The starting design is a nanobody that sits against a bacterial TfoX/Sxy family protein, using all three CDR loops and part of its framework.

The target sequence is: MAYSEELASRIRAALAHREAVTEKRMFGGLTFLVGGRMSCGVLRDDLVLRVSGQDYEEALAHPHARPMDFTGEPMKGFLYIGLEGYQRQEDLQRWLAQALAYVDAAPPKRTSRRPARKSPGGIAPRPT

The starting binder sequence is: EVQLVESGGGLVQAGGSLRLSCVASGIKYRIYNAAWYRQPPGNERDWVATIMGNKTDSADSVKGRFTVSRDNAKNTLYLQMNSLEPEDTATYYCWDIEKDIWGQGTLVTVSS

Computed backbone of the complex, before any changes:
Amino acid sequence: MAYSEELASRIRAALAHREAVTEKRMFGGLTFLVGGRMSCGVLRDDLVLRVSGQDYEEALAHPHARPMDFTGEPMKGFLYIGLEGYQRQEDLQRWLAQALAYVDAAPPKRTSRRPARKSPGGIAPRPT
Amino acid sequence: EVQLVESGGGLVQAGGSLRLSCVASGIKYRIYNAAWYRQPPGNERDWVATIMGNKTDSADSVKGRFTVSRDNAKNTLYLQMNSLEPEDTATYYCWDIEKDIWGQGTLVTVSS
Repeated sequence: MAYSEELASRIRAALAHREAVTEKRMFGGLTFLVGGRMSCGVLRDDLVLRVSGQDYEEALAHPHARPMDFTGEPMKGFLYIGLEGYQRQEDLQRWLAQALAYVDAAPPKRTSRRPARKSPGGIAPRPT
Repeated sequence: EVQLVESGGGLVQAGGSLRLSCVASGIKYRIYNAAWYRQPPGNERDWVATIMGNKTDSADSVKGRFTVSRDNAKNTLYLQMNSLEPEDTATYYCWDIEKDIWGQGTLVTVSS
């Protein structure tokens, strides 16, 4: 296996209450997409996370966190957590909450912002 | 505003080839870590291929037939599709991984 099935099972359980979760294999690992957006994953024994830019520097300061520099440069917002950093369930849940906060906070782009002529903002009450 | 626009789709016979392009636009915007996904008619969007830095990977169903590449001078992502099969019929989307931005898609139809 190119990724820990035990960690994958723990992530599946943690995401069981979420809608629109899919799994895709990439680069020998497993990626969890939430609402069509990359959220977290597993590569060998590492937990892969996508977090907000605001959370990224603090997340990197944690023990066993390191930048995802797969390309030879760190990808901002992406990080690996080693086994010791998620072995405890409380730690895994904390990491996953940050990944879910990313996908919950960033609105989808390109869903239908190209109407024929006008903004669709006239549907519901205007914000102000 | 940053946008991704796919092109190059169309009708092709089985065994044929197509090259899809994804042109990135926006001031100081460069597509670098990116992926192709496809959505077959009546099915979910599925991963096709990814380029991250100088490394690429692709789904088993297209490995050896499809190649993702990037032209930095043109700010363009490509998907070269060879030995096309009817099962490759889908709308193909490019995705900027870091910006989390999708294109609008380009339809590929492979006829037998």

Residues are numbered sequentially along each chain, not by an antibody scheme. All structures and binding changes described here are computational predictions, not observations.

The binder's CDR2 gathers around two target rings: Thr50, Met52 and Asp57 lie against Phe27, while Met52 and Lys55 meet Phe70. Asp57 also hydrogen-bonds to the Phe27 backbone. Target Met75 touches binder Asn33, Met52 and Glu98. In CDR3, Ile97 rests on target Phe78 and makes a backbone hydrogen bond to target Arg50, while Asp100 forms salt bridges with target Arg37 and Arg50 and a hydrogen bond with Tyr102. From the framework, Asp46 pairs with target Lys24 and Trp47 covers target Met26.

Each candidate makes replacements in the binder and is compared with the baseline, the best design up to that point.

The first candidate, with tyrosine in place of Asn33 and leucine in place of Met52, is predicted to be affinity-lowering. Tyr33 still touches target Met75, but Leu52 keeps only target Phe27, losing Phe70 and Met75. The binder shifts, bringing its Ile97 against target Met38. The lost packing may explain the decline, though neither replacement can be blamed alone.

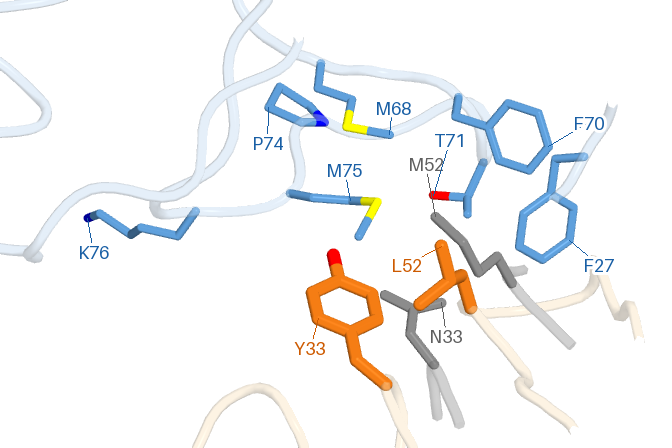
Tyrosine in place of Asn33 and leucine in place of Met52 near target Phe27, Phe70 and Met75, with old side chains gray, new ones orange and target residues blue. Throughout, dashed lines are the polar contacts of just the one model drawn; the text counts only contacts that most of the models share.

In this binder, arginine in place of Ile97 sharply reduces predicted binding. Isoleucine lies against target Phe78, with its backbone bonded to target Arg50, whereas the arginine candidate cannot be placed reliably. A long, positive side chain is probably a poor match for a nonpolar patch next to another arginine.

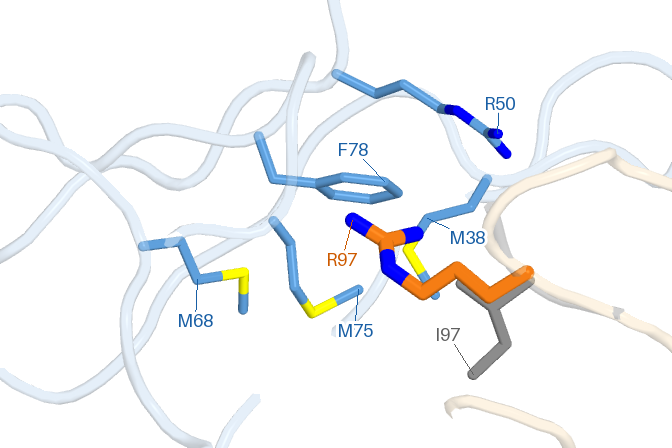
Arginine in place of Ile97, overlaid on the baseline pose near target Arg50, Met75 and Phe78.

Serine in place of Asp57, together with proline in place of Glu98, greatly decreases computed affinity. No dependable pose emerges. Serine may be too short to reach the backbone of target Phe27 as aspartate does, and proline may distort CDR3 where it meets target Met75.

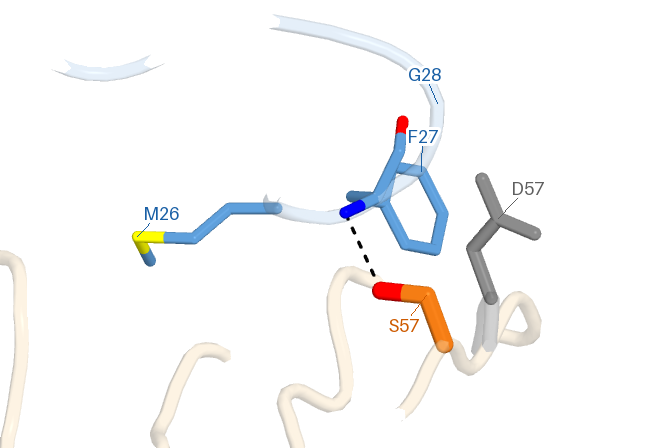
Serine in place of Asp57, beside target Met26, Phe27 and Gly28.

With isoleucine in place of Thr56 and glutamate in place of Asp100, modelled affinity appears lower than the baseline's. Position 56 only grazes target Phe27 either way. Glu100 retains the links to target Arg37, Arg50 and Tyr102 and adds packing against the latter two, while the pose moves. The contacts do not explain the loss.

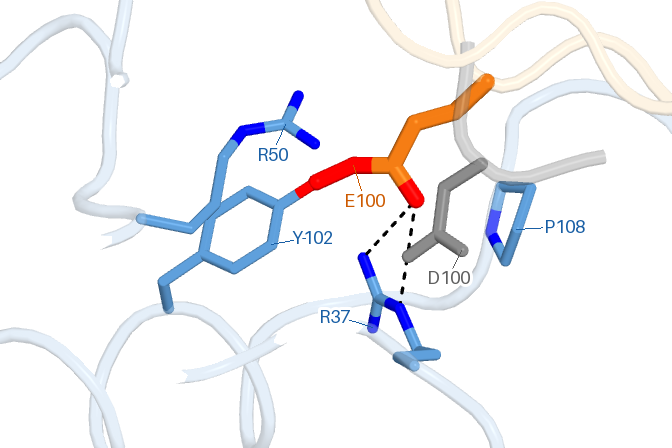
Glutamate in place of Asp100, among target Arg37, Arg50, Tyr102 and Pro108.

Against the baseline, leucine in place of Met52 with isoleucine in place of Lys55 likely ties on predicted binding. Here Leu52 reaches target Phe27, Phe70 and Met75 just as methionine does. In an adjusted pose, Ile55 keeps target Phe70 and adds Phe27. One nonpolar surface seems to stand in for another, and the starting design remains the baseline.

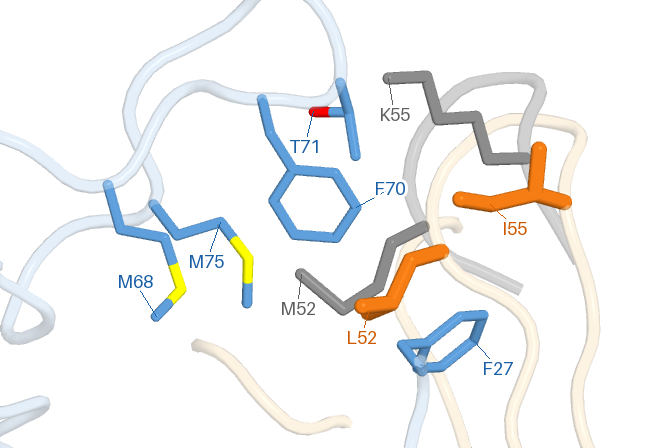
Leucine in place of Met52 and isoleucine in place of Lys55, near target Phe27, Phe70 and Met75.

The candidate with lysine in place of Tyr32 and leucine in place of Met52 is predicted to be affinity-enhancing. Tyr32, in CDR1, has no steady partner, but Lys32 forms a salt bridge with target Glu73. Leu52 preserves the packing on target Phe27, Phe70 and Met75. The new charge pair is a plausible contributor, although it is not tested alone. Both replacements enter the baseline.

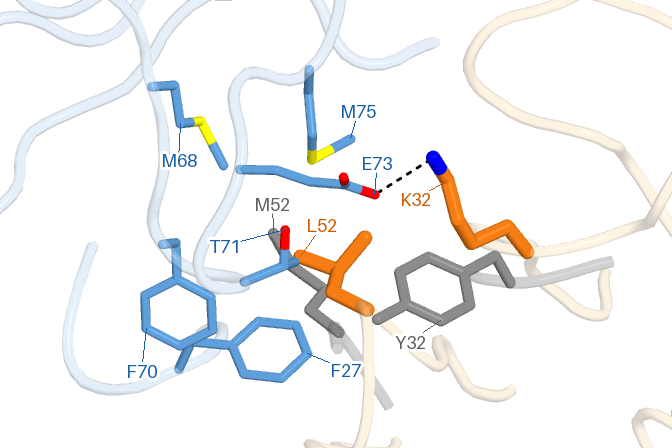
Lysine in place of Tyr32 and leucine in place of Met52, with target Phe27, Phe70, Glu73 and Met75.

Leucine in place of Ile31, combined with alanine in place of Leu52, boosts modelled binding. Position 31 has no lasting target contact before or after. Ala52 gives up target Phe27 and Met75 but keeps Phe70, and the binder resettles. A smaller side chain may let its neighbors sit better: in this pose, binder Lys55 hydrogen-bonds to the backbone of target Phe70, and binder Glu98 to that of target Lys76. Both replacements carry forward.

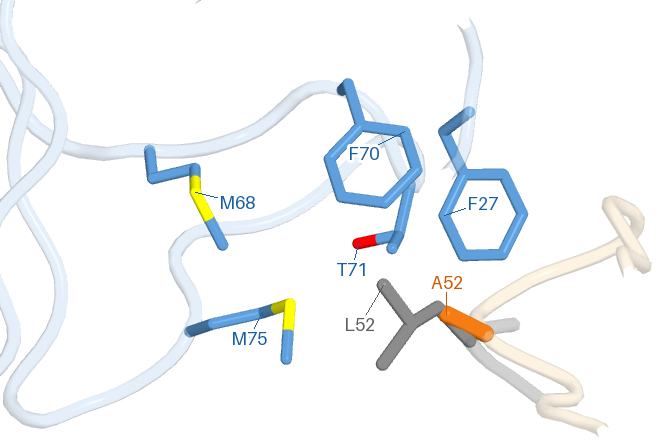
Alanine in place of Leu52, near target Phe27, Phe70 and Met75.

Within CDR2, glutamine in place of Gly53 greatly decreases predicted affinity. Glycine only brushes target Thr71, whereas glutamine packs against it and hydrogen-bonds to its backbone. However, the binder moves, and its Lys55 loses the bond to the target Phe70 backbone. The loop may depend on glycine's small size or backbone freedom more than it profits from a new contact.

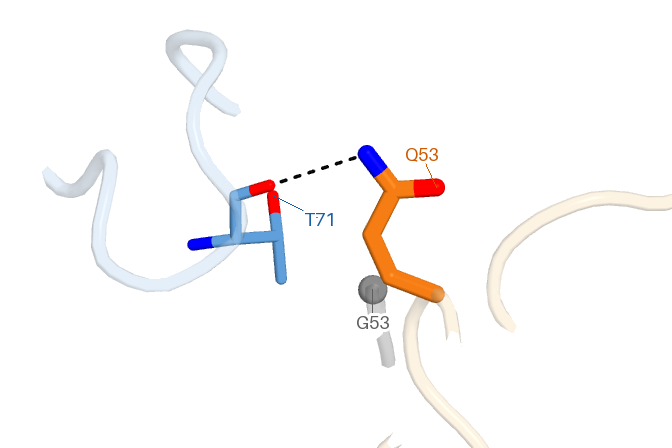
Glutamine in place of Gly53, beside target Thr71.

With serine in place of Asn54, computed affinity seems about the same as the baseline's. The pose changes, but neither side chain steadily engages the target, which fits a neutral exchange of small polar residues. The baseline keeps Asn54.

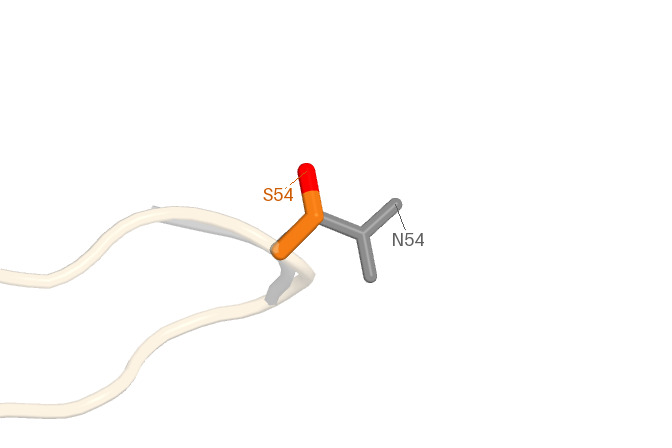
Serine in place of Asn54, with no target residue close enough to be drawn.

Glutamate in place of Asn33 with aspartate in place of Gly53 is expected to lose heavily to the baseline. The original residues touch target Met75 and, faintly, Thr71; the candidate has no trustworthy pose. Added negative charge near target Glu73 could be unfavorable, as could the loss of glycine, and the effects cannot be separated.

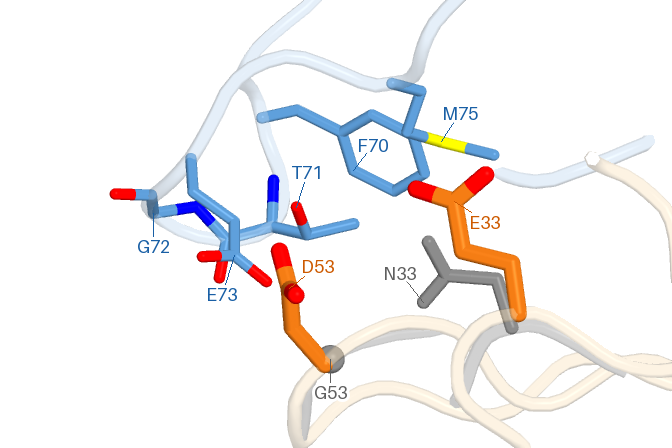
Glutamate in place of Asn33 and aspartate in place of Gly53, overlaid on the baseline pose near target Thr71, Glu73 and Met75.

A candidate with proline in place of both Glu98 and Asp100 is modelled as strongly affinity-lowering. In the baseline, Glu98 engages target Arg50, Met75 and Lys76, while Asp100 engages target Arg37, Tyr102 and Pro108. With the prolines, the binder's placement is uncertain. They remove the acidic groups and constrain the backbone, probably spoiling both the chemistry and the shape of CDR3.

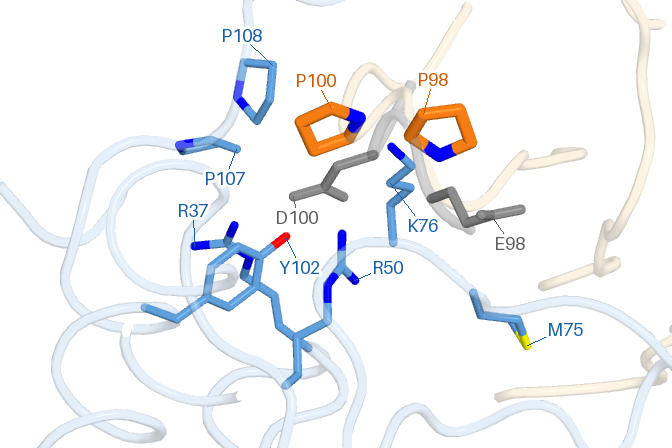
Proline in place of Glu98 and Asp100, overlaid on the baseline pose near target Arg37, Arg50, Lys76 and Tyr102.

In this binder, glutamate in place of Asp57 with aspartate in place of Glu98 severely reduces predicted binding. Charge is conserved, yet no reliable complex results. The original side chains hydrogen-bond to the target backbone at Phe27 and Lys76, respectively. Such bonds demand precise reach, so length may matter at either position or both.

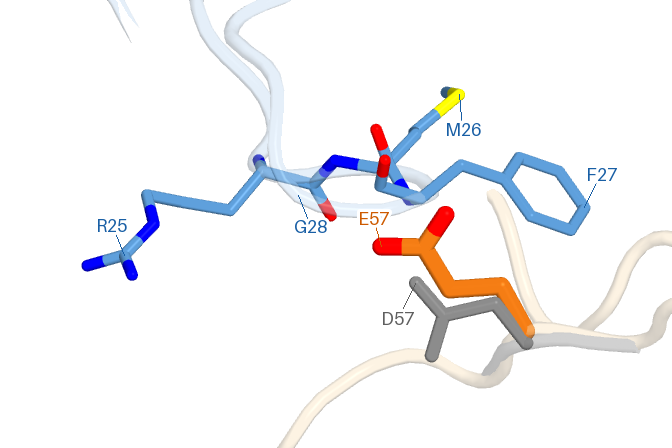
Glutamate in place of Asp57, overlaid on the baseline pose beside target Arg25, Met26, Phe27 and Gly28.

Within CDR3, asparagine in place of Asp100 decreases computed affinity. The hydrogen bond to target Tyr102 survives, but the salt bridge with target Arg37 and the packing on Pro108 disappear. Because asparagine is nearly the same size as aspartate, this single replacement points to the value of negative charge here.

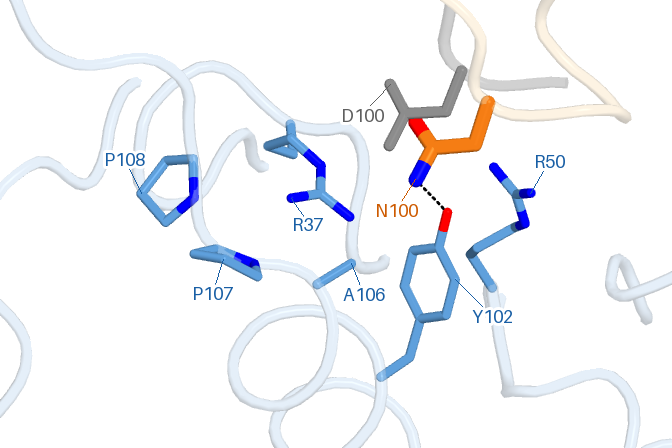
Asparagine in place of Asp100, among target Arg37, Arg50, Tyr102 and Pro108.

With asparagine in place of Thr50 and serine in place of Asp100, predicted affinity appears far below the baseline's. There is no credible pose from which to read new contacts. The candidate removes a threonine that rests on target Phe27 and the charge that pairs with target Arg37, so it may weaken separate parts of the interface at once.

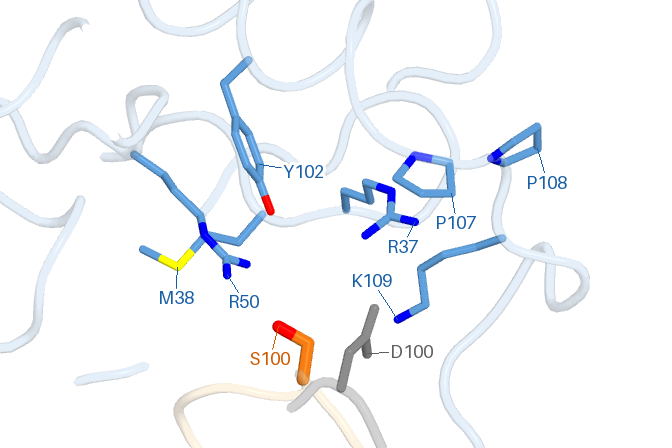
Serine in place of Asp100, near target Arg37, Arg50, Tyr102 and Pro108.

Against the baseline, phenylalanine in place of Asn33 with valine in place of Glu98 likely loses on modelled binding. Phe33 extends beyond target Met75 to Met38, Phe70 and Phe78. Val98 keeps the backbone bond to target Arg50 but loses Met75 and Lys76. As the binder shifts, its Ala52 gains target Phe27 and its Lys55 lets go of target Phe70. The added aromatic packing apparently fails to offset these losses.

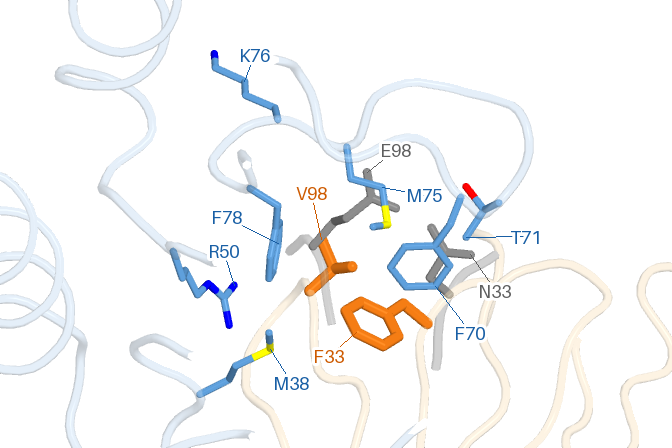
Phenylalanine in place of Asn33 and valine in place of Glu98, with target Met38, Arg50, Phe70, Met75, Lys76 and Phe78.

Phenylalanine in place of Lys55 is predicted to be affinity-lowering. Lysine lies against target Phe27 and Phe70 and hydrogen-bonds to the Phe70 backbone. In an altered pose, phenylalanine retains only the Phe70 packing. A flexible chain seems to fit this site better than a rigid ring, despite the aromatic surroundings.

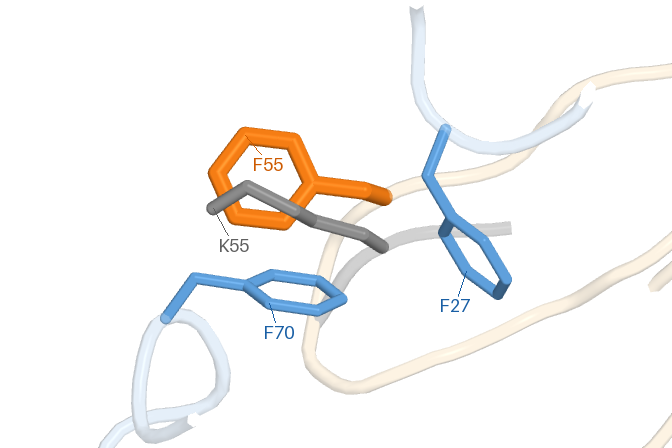
Phenylalanine in place of Lys55, beside target Phe27 and Phe70.

Methionine in place of Lys55, combined with arginine in place of Ile97, sharply reduces computed binding. The original residues contact target Phe27 and Phe70, and target Arg50 and Phe78, respectively; the candidate finds no convincing placement. This echoes the result for Arg97 alone, so it says little about methionine.

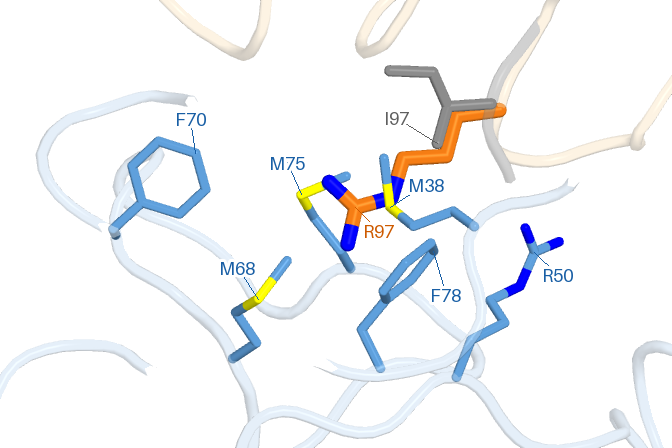
Arginine in place of Ile97, overlaid on the baseline pose near target Met38, Arg50, Met75 and Phe78.

Within CDR2, glutamine in place of Thr56 increases predicted affinity. Both residues merely skim target Phe27, and binder Lys55 actually loses its hydrogen bond to the target Phe70 backbone. The contacts do not account for the gain, but they suggest that this bond is dispensable. Gln56 joins the baseline.

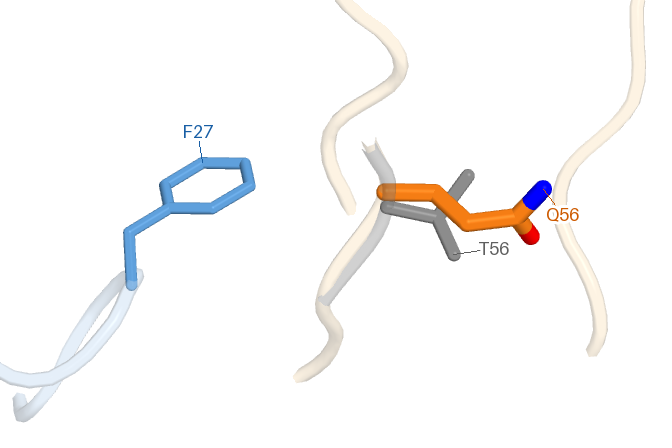
Glutamine in place of Thr56, beside target Phe27.

With isoleucine in place of Lys55 and threonine in place of Gln56, modelled affinity appears much lower than the baseline's. Position 55 still meets target Phe27 and Phe70, and position 56 remains marginal. The pose moves: binder Ala52 picks up target Phe70, while binder Glu44 loses target Ala20 and binder Ile97 loses target Met75. Undoing Gln56 presumably explains part of the drop. Ile55 may add to it, although its earlier tie alongside Leu52 suggests that its effect depends on its neighbors.

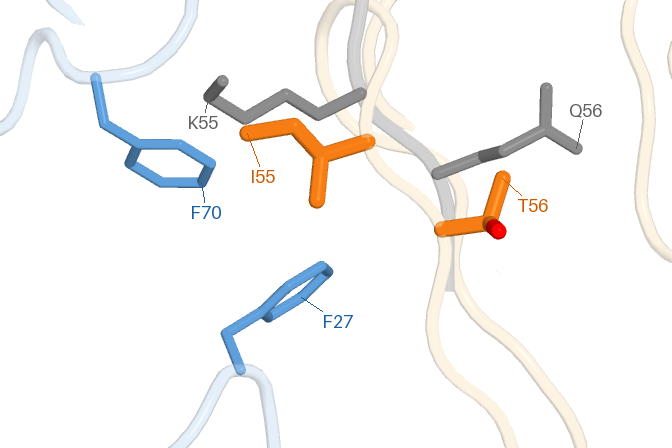
Isoleucine in place of Lys55 and threonine in place of Gln56, near target Phe27 and Phe70.

The best design overall carries leucine in place of Ile31, lysine in place of Tyr32, alanine in place of Met52 and glutamine in place of Thr56. It is predicted to bind far better than the starting design, and its interface is modelled with confidence.

Its sequence is: EVQLVESGGGLVQAGGSLRLSCVASGIKYRLKNAAWYRQPPGNERDWVATIAGNKQDSADSVKGRFTVSRDNAKNTLYLQMNSLEPEDTATYYCWDIEKDIWGQGTLVTVSS

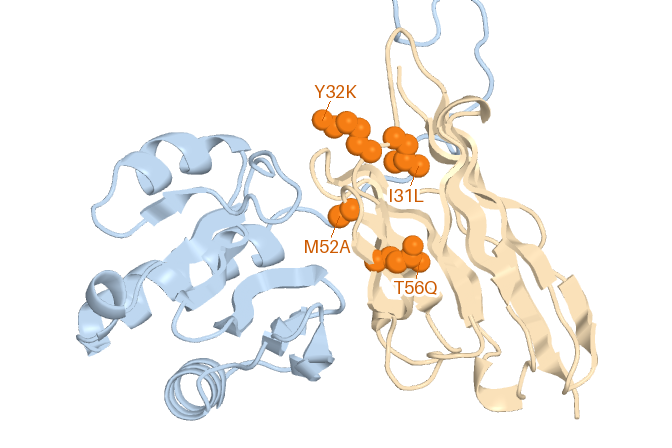
The whole final complex, with the target pale blue, the binder pale orange and the side chains that differ from the start as orange spheres.

The predictions favor a binder that covers this target's phenylalanines and methionines and meets the surrounding charges with opposite ones. Binder Thr50, Lys55 and Asp57 cover target Phe27, with Lys55 also reaching Phe70. Binder Asn33, Ile97 and Glu98 surround target Met75, and the nonpolar Ile97 also meets Phe78. The best-supported charge preference is aspartate at binder position 100, facing target Arg37 and Tyr102. Binder Lys32 and Asp46 complement target Glu73 and Lys24, while binder Asp57 and Glu98 appear best kept at their present lengths to reach the target backbone. Framework Glu44, Trp47 and Trp102 add packing on target Ala20 and Gly35, Met26, and Pro108, respectively, though no framework position is tested.

In CDR2, the predictions favor glycine at 53, lysine at 55 and glutamine at 56, along with a small alanine at 52 when paired with Leu31. They disfavor arginine at 97, a neutral residue at 100, a larger residue at 53 and phenylalanine at 55. Prolines in CDR3 and aromatic or acidic residues at 33 also fare poorly, though only tested alongside other replacements. Added contacts alone are a weak guide here, since several candidates that gain them shift the binder and lose predicted affinity.